# Nanobody mutations against a bacterial DUF3237 domain-containing protein

The starting design is a 116-residue nanobody (VHH) that lies across several strands of a bacterial DUF3237 domain-containing protein and rests its CDR3 against the neighbouring loops. All structures and outcomes here are computed predictions, not laboratory measurements.

Target sequence: MRDGIYRLRFQSPLGWGTGVLHIQGGRVWGGDGGFYYTGTQGHEGNRVTLEVRTYRHSQGRGLQTIFGQDEVHVRLIGTPDGDRIMCEGTADEVPGAQFIVELTWLTD

Starting design: QVQLVESGGGLVQPGGRLRLSCAASGFTISENVMQWYRQSPGTERELVAAIFPDDDETDYGDSVKGRFTISRDNAKTTVYLEMNSLKPEDTATYYCSAAIDSFLYWGRGTQVTVSS

The predicted pose of the binder on its target:
């Protein structure tokens, strides 16, 4: 997986959201205006893997969030296709829910 | 203050069409994901359609692909759902939603009923 800054689009059962990831040397950082993300990036054969935790950093006064909780551990696998990687996976805190993530490489 | 107000629901025959509108205020609809969800009694809320900021790419639930179209008019601050070839299975309350900083805002919903 190419290191760099990625546009992030993510879907939980509660809806789509957007954000930014920075991937460098197997490490992941990112966020949006309500949550930040940290994690690791690896490989399973020719597919990429991501293990990411999301953490609330802003108050949403009783609002539902796309993650459903203040902290969520998401596990993803995807196949690169040019500058895009479509990933799917699950979150430990939301059993049975599928998460979909689209990553688009923007710059290094 | 974020507000979302759906309209355009109603009773329609199978094979018919409807257009739903979502009047939005208190935020910029072009900078956020706008989406439609639906829910029938006794079921979980289901994603119908989403439109992404900037490039207006869209995503649809499998059961509505090719029949429904989401769009937005930034000048009118309104999001639309064009529903064609309606089926009884499309009967539900339809909700407009905005995702702002991973927080979800919802309208009150509008009822769509498809029956003979």
């Amino acid at each position: 997986m190419r290191d760099g800054i990625y546009r992030l689009r993510f879907q939980s059962p509660l809806g789509w959201g957007t954000g930014v990831l920075h991937i460098q040397g197997g490490r992941v950082w990112g966020g949006d205006g309500g949550f930040y993300y940290t994690g690791t990036q690896g490989h399973e054969g020719n597919r990429v893997t991501l293990e990411v935790r999301t953490y609330r950093h802003s108050q949403g006064r009783g609002l539902q969030t796309i993650f459903g909780q203040d902290e969520v551990h998401v596990r993803l696998i995807g196949t690169p296709d040019g500058d895009r990687i479509m990933c799917e996976g699950t979150a430990d805190e939301v059993p049975g829910a599928q998460f979909i993530v689209e990553l688009t490489w923007l710059t290094d | 203050q974020v507000q979302l107000v759906e309209s355009g629901g109603g009773l329609v025959q199978p094979g018919g069409r409807l257009r739903l509108s979502c009047a939005a205020s208190g935020f910029t609809i072009s900078e956020n994901v706008m989406q439609w969800y639906r829910q029938s009694p006794g079921t979980e809320r289901e994603l119908v359609a989403a439109i992404f900021p900037d490039d207006d790419e869209t995503d649809y639930g499998d059961s509505v692909k090719g029949r429904f179209t989401i769009s937005r008019d930034n000048a009118k601050t309104t999001v639309y759902l064009e529903m064609n070839s309606l089926k009884p299975e499309d009967t539900a309350t339809y909700y407009c939603s905005a995702a702002i900083d991973s927080f979800l805002y919802w309208g009150r919903g509008t009822q769509v009923t498809v029956s003979s």

Numbering runs sequentially along each chain, without an antibody scheme. Target W16 lies at the centre of the site, surrounded by binder V33, Q35, A50, F52 and D59. On one side, binder D55 and E57 in CDR2 form salt bridges with target arginines. On the other, binder residues D101 to Y105 in CDR3 cover the surface around target F35 and L63 to I66. From the framework, binder Y37 hydrogen-bonds to the backbone of target L14 and G15. Every mutation is in the binder, and each step is built on and compared with the running best.

Step 1. A50P in CDR2 and S102G in CDR3 together are predicted to diminish binding. Proline still lies against target W16, as alanine does. Glycine keeps the backbone hydrogen bond with target I66 but gives up serine's hydrogen bond to target D32 and its packing against target F35 and F67. Among other shifts, binder E57 loses its salt bridge to target R84. The missing hydroxyl may be the cost, or proline may strain the backbone, and this pair cannot separate the effects. The starting design remains the running best.

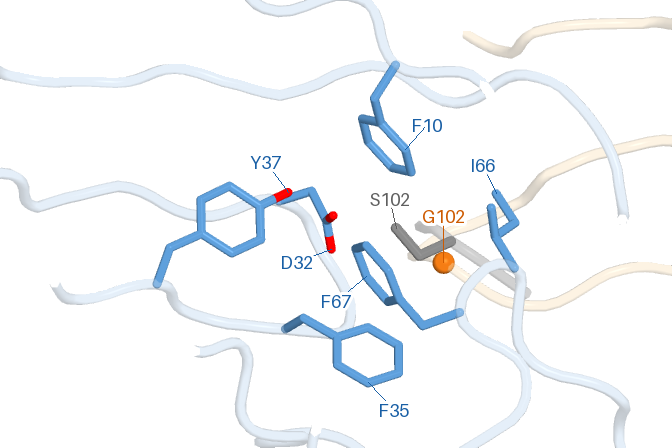
S102G near target D32, F35, I66 and F67, with the old side chain in gray, the new residue in orange and the target's residues in blue. In every panel, a dashed line is a polar contact in that particular model; some don't hold up in repeat predictions, and the text doesn't count them.

Step 2. With D55I in CDR2, the design is expected to be a weaker binder. Aspartate forms salt bridges with target R7 and R9, whereas the isoleucine variant cannot be placed reliably enough to read its contacts. A hydrocarbon side chain has no charge to offer these arginines, which probably explains the decline. Binder D55 stays.

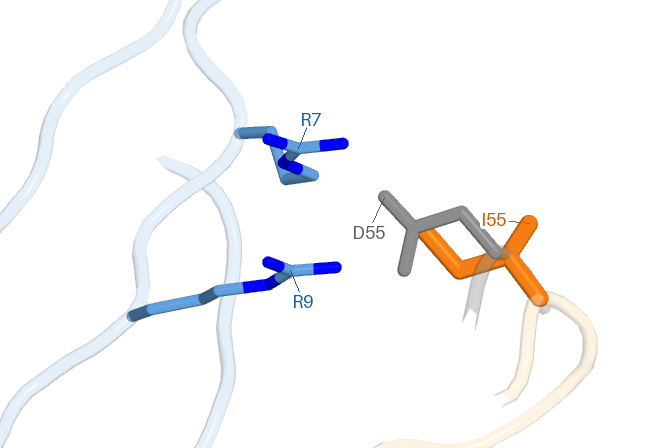
D55I beside target R7 and R9.

Step 3. L104F in CDR3 is predicted to diminish binding sharply. Leucine nestles against target L14, Q64, T65 and I66, while its backbone hydrogen-bonds to that of target Q64. The variant's binding geometry is uncertain. One plausible reading is that a larger, rigid ring cannot occupy leucine's space without disturbing the backbone pairing. The mutation is dropped.

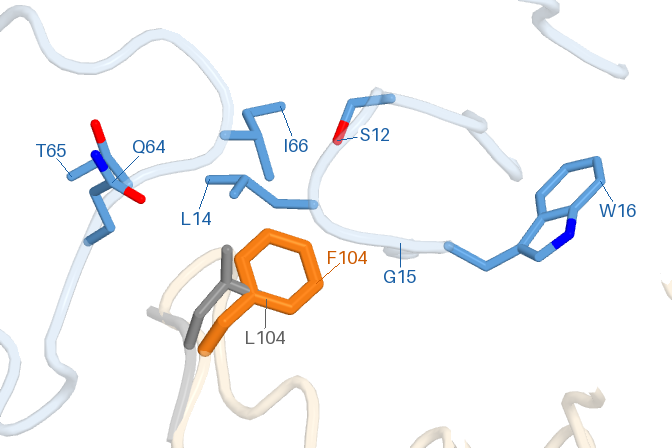
L104F among target L14, Q64, T65 and I66.

Step 4. The A50F variant, changed in CDR2, is predicted to bind more weakly. Phenylalanine touches target W16 just as alanine does, but binder D59 loses its hydrogen bond to that tryptophan and binder D55 loses its salt bridge to target R7. The added bulk seems to displace useful neighbours without finding a new partner. Binder A50 is retained.

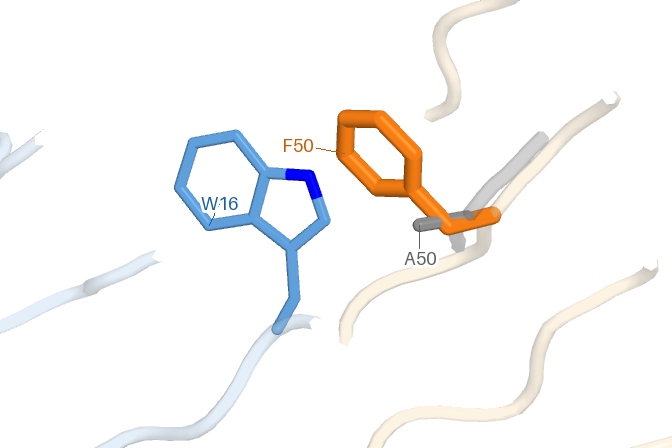
A50F next to target W16.

Step 5. S102A in CDR3 is expected to give a weaker binder. Serine hydrogen-bonds to target D32 and sits against target F35 and F67, and no dependable pose emerges for the variant. Alanine differs from serine only by the hydroxyl, so the bond to target D32 probably matters, which also fits the glycine result in step 1. The running best is unchanged.

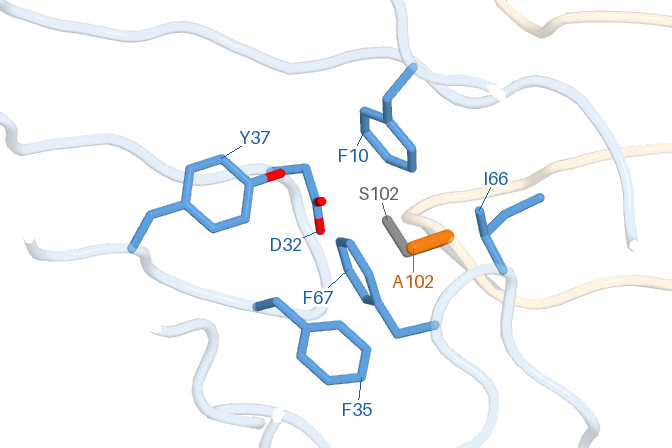
S102A with target D32, F35, I66 and F67.

Step 6. Y105H in CDR3 is predicted to boost binding. Tyrosine and histidine each rest against target L63, and no contact changes elsewhere. The smaller, more polar ring can evidently fill the same role, but the contacts do not explain why it is preferred. Y105H is carried forward into the running best.

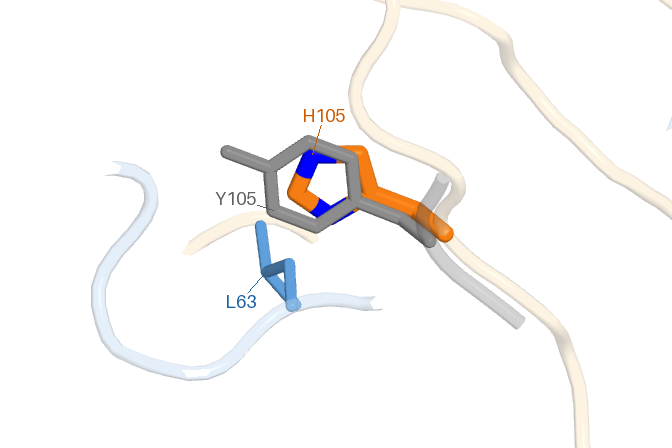
Y105H beside target L63.

Step 7. D56G in CDR2 leaves predicted binding about the same. Neither residue makes lasting contact with the target. Elsewhere, binder S102 gains packing against target I66, while binder P53 loses its contact with target T18. The side chain at this position appears to matter little to the interface, and the running best keeps D56.

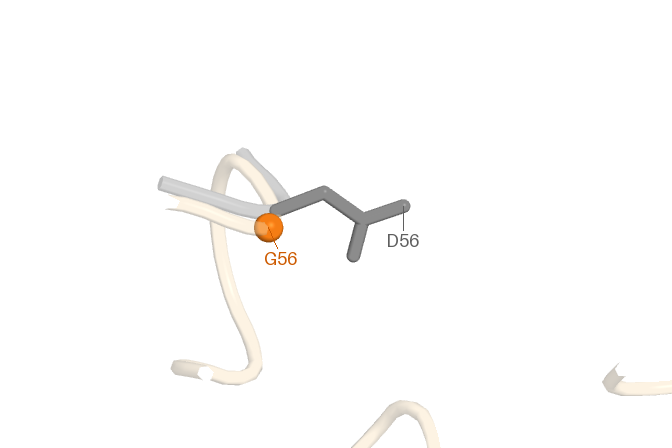
D56G, with no target residue near enough to be drawn.

Step 8. With E57D in CDR2 and A99N in CDR3, the design is predicted to bind much more tightly. The shorter acid keeps the salt bridge to target R9, loses those to target R7 and R84, and remains near the like charge of target E102. At binder position 99, alanine only grazes target W16 and I66, whereas asparagine hydrogen-bonds to the backbone of target W16. Binder L47 also comes against target G15, and the backbone of binder P53 bonds to target R9, though binder W106 loses its bond to target Q64. An amide is well suited to pairing with exposed strand backbone, but this step alone cannot divide the credit. Both mutations join the running best.

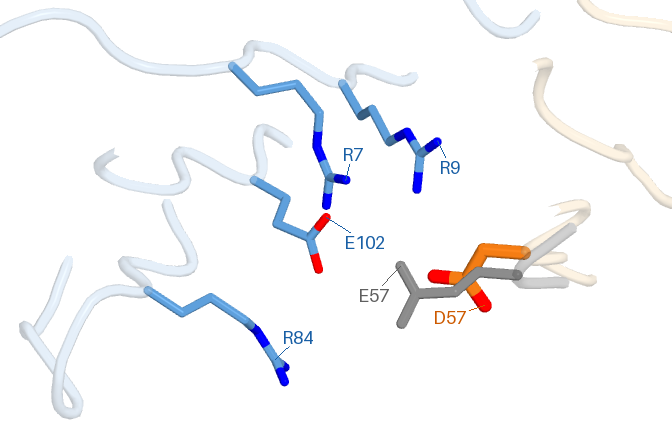
E57D with target R7, R9, R84 and E102.

Step 9. D54S in CDR2 is expected to make a stronger binder. Neither aspartate nor serine holds a persistent contact with the target, so the contacts offer no explanation. Removing a charge from a run of aspartates might ease repulsion within the loop, though that is conjecture. The running best now carries D54S, E57D, A99N and Y105H.

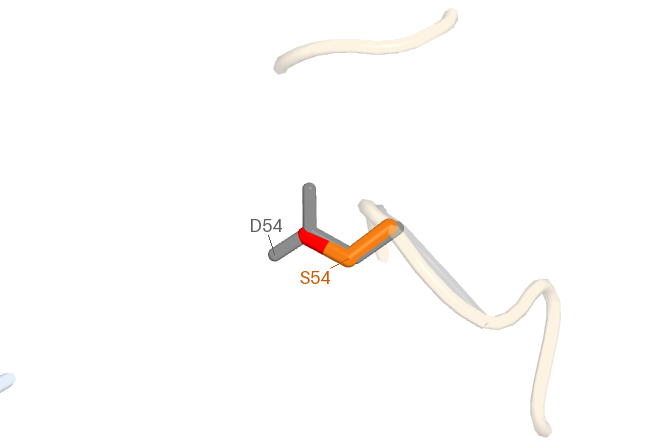
D54S, with no target residue within drawing range.

Step 10. F103Y and L104I, adjacent in CDR3, are predicted to diminish binding greatly. Tyrosine keeps most of phenylalanine's packing and adds hydrogen bonds to target R56 and the backbone of target S58. Isoleucine still meets target L14 and I66 and pairs with the backbone of target Q64, but no longer reaches target T65. Further away, binder V33 and L47 lose contact with target G17 and G15, respectively. Branching close to the backbone may shift the loop, in keeping with a need for leucine's shape suggested by step 3, but the tyrosine could also be responsible. Added hydrogen bonds do not guarantee a better design, and neither mutation is kept.

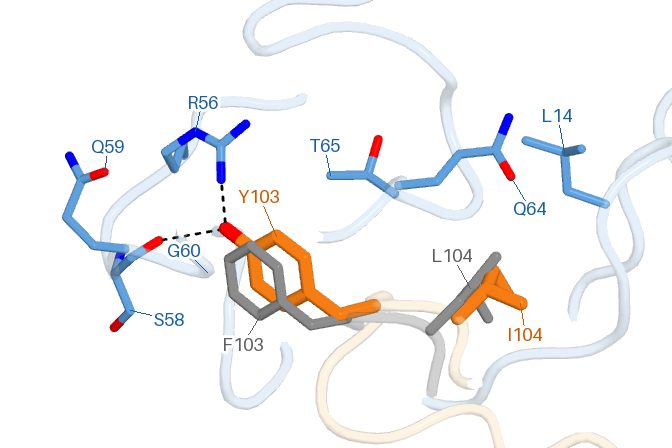
F103Y and L104I with target L14, R56, S58, Q64 and T65.

Step 11. The V33I variant, changed in CDR1, is predicted to bind far more weakly. Isoleucine preserves valine's contacts with target W16 and G17 and extends to target T18, while binder F52 loses its own contact with that threonine. This exchange seems small for so large an effect. The fit against the strand may be too close to accept even an extra methyl group. Binder V33 stays.

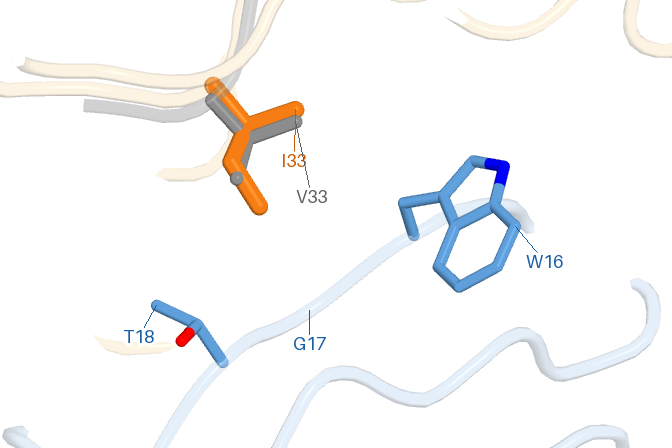
V33I against target W16, G17 and T18.

Step 12. Combining F52Y and D55Y in CDR2 is expected to produce a much weaker binder. Binder Y52 retains the ring's contacts with target R9 and W16 but not T18. Binder Y55 finds no stable partner, so the salt bridges to target R7 and R9 disappear, and binder D59 also loses its hydrogen bond to target W16. Removal of the acid is a likely contributor, as in step 2, although the share due to F52Y is unknown. Both are discarded.

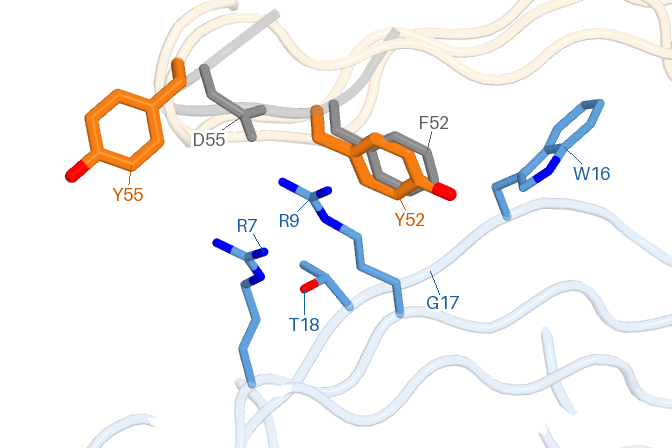
F52Y and D55Y near target R7, R9, W16 and T18.

Step 13. D57L in CDR2 is predicted to diminish binding. Leucine still touches target R9, but nonpolar packing replaces aspartate's salt bridge. As at binder position 55, this arginine-rich patch appears to prefer an opposite charge to a hydrophobic neighbour. The running best keeps D57.

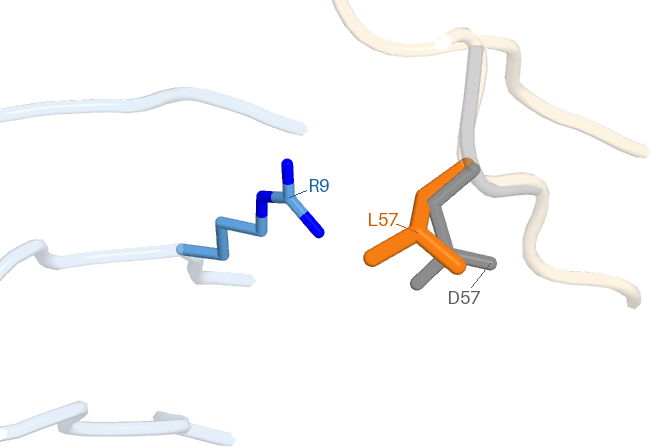
D57L beside target R9.

Step 14. N99A restores the original CDR3 residue, and the design is predicted to bind much more weakly. The hydrogen bond to the backbone of target W16 disappears, leaving alanine in only glancing contact with target W16 and I66. Binder L47 also loses target Q11 and G15, and binder F52 loses target T18, with gains elsewhere failing to compensate. Because binder D57 stays in place, this step isolates the asparagine and suggests that it supplies much of the gain in step 8. Binder N99 is retained.

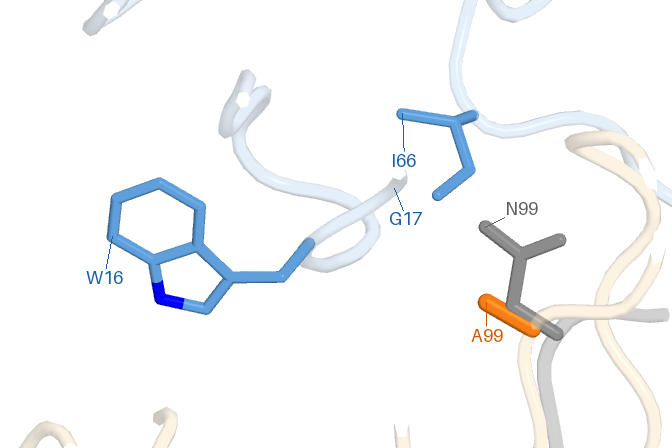
N99A with target W16, G17 and I66.

Step 15. V33I in CDR1 together with S54D in CDR2 is expected to yield a far weaker binder. Isoleucine again adds target T18 to valine's contacts, and binder position 54 stays clear of the target with either residue. Binder L47 loses its packing against target Q11, G15 and W16. The outcome agrees with steps 9 and 11, which separately favor serine and valine at these positions. The running best stands.

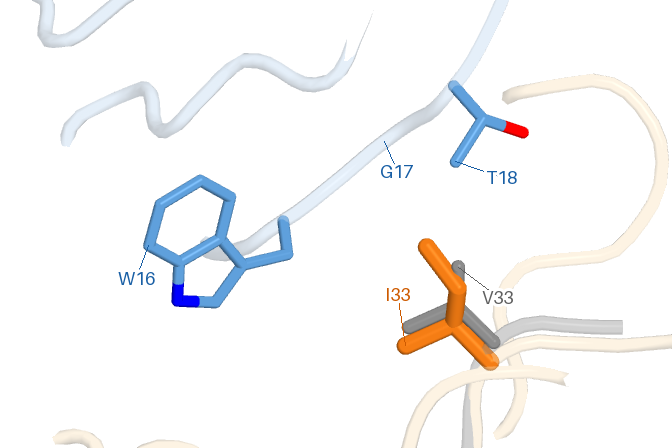
V33I alongside target W16, G17 and T18.

Step 16. N99S and S102K, both in CDR3, are predicted to diminish binding severely. In the running best, asparagine bonds to the backbone of target W16 and serine to target D32. The variant's placement is too uncertain to assign contacts. Serine may be too short to stand in for asparagine, and lysine too long for the space beside target F35, despite a charge that could suit target D32. Either could account for the result, and neither is adopted.

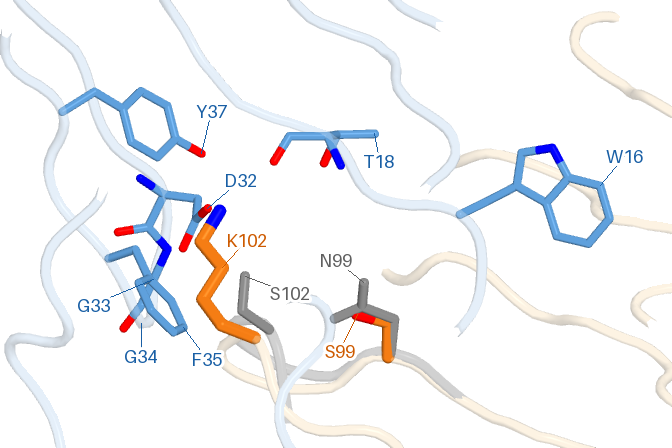
S102K and N99S, laid onto the earlier design's pose, near target W16, T18, D32 and F35.

Step 17. With Q35V in CDR1, the nanobody is predicted to bind far more weakly. Glutamine lies against target W16 and hydrogen-bonds to its backbone, while the valine variant settles into no trustworthy pose. Valine is shorter and lacks an amide, so loss of that bond is a likely cause. Binder Q35 stays.

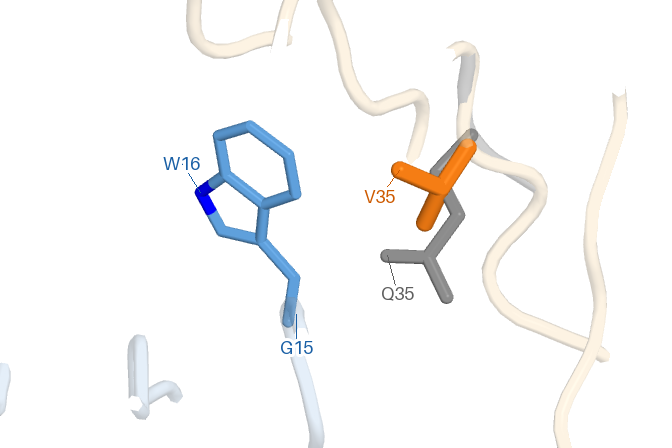
Q35V, laid onto the earlier design's pose, beside target G15 and W16.

The overall best is the design from step 9, carrying D54S, E57D, A99N and Y105H. It is predicted to bind much more tightly than the starting design, and its interface is modelled with confidence.

Final design: QVQLVESGGGLVQPGGRLRLSCAASGFTISENVMQWYRQSPGTERELVAAIFPSDDDTDYGDSVKGRFTISRDNAKTTVYLEMNSLKPEDTATYYCSANIDSFLHWGRGTQVTVSS

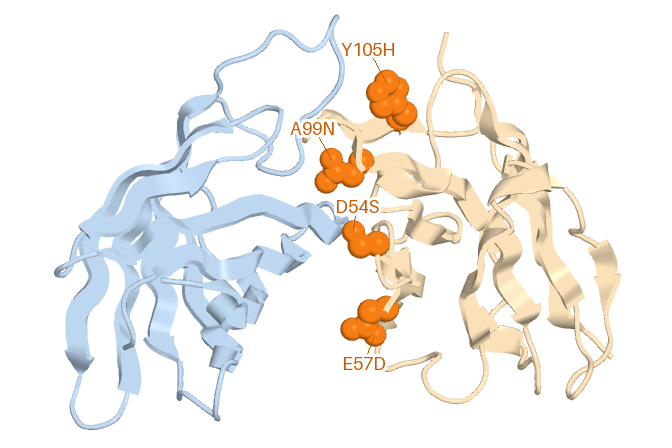
The whole final complex, with the target in pale blue, the binder in pale orange and the side chains that differ from the start as orange spheres.

The predictions favor a binder that surrounds target W16 and hydrogen-bonds to its backbone. The amides of binder Q35 and N99 supply those bonds, and replacing either with a small nonpolar residue carries a large predicted cost. Binder V33, L47, A50, F52 and D59 pack around the tryptophan, with compact side chains preferred at positions 33 and 50. Facing target R7 and R9, acids are favored at binder positions 55 and 57.

Along the target's loops, the predictions favor a small hydroxyl at binder position 102 for target D32, and leucine at position 104 against target L14, T65 and I66. Binder F103 covers the adjoining loop surface, though it is never varied alone. Binder S54 and H105 are also preferred, for reasons the contacts do not reveal. The changes to avoid are extra bulk beside target W16, a ring in place of binder L104, uncharged replacements for the acids facing the arginines, and removal of the amides that bond to the target's backbone.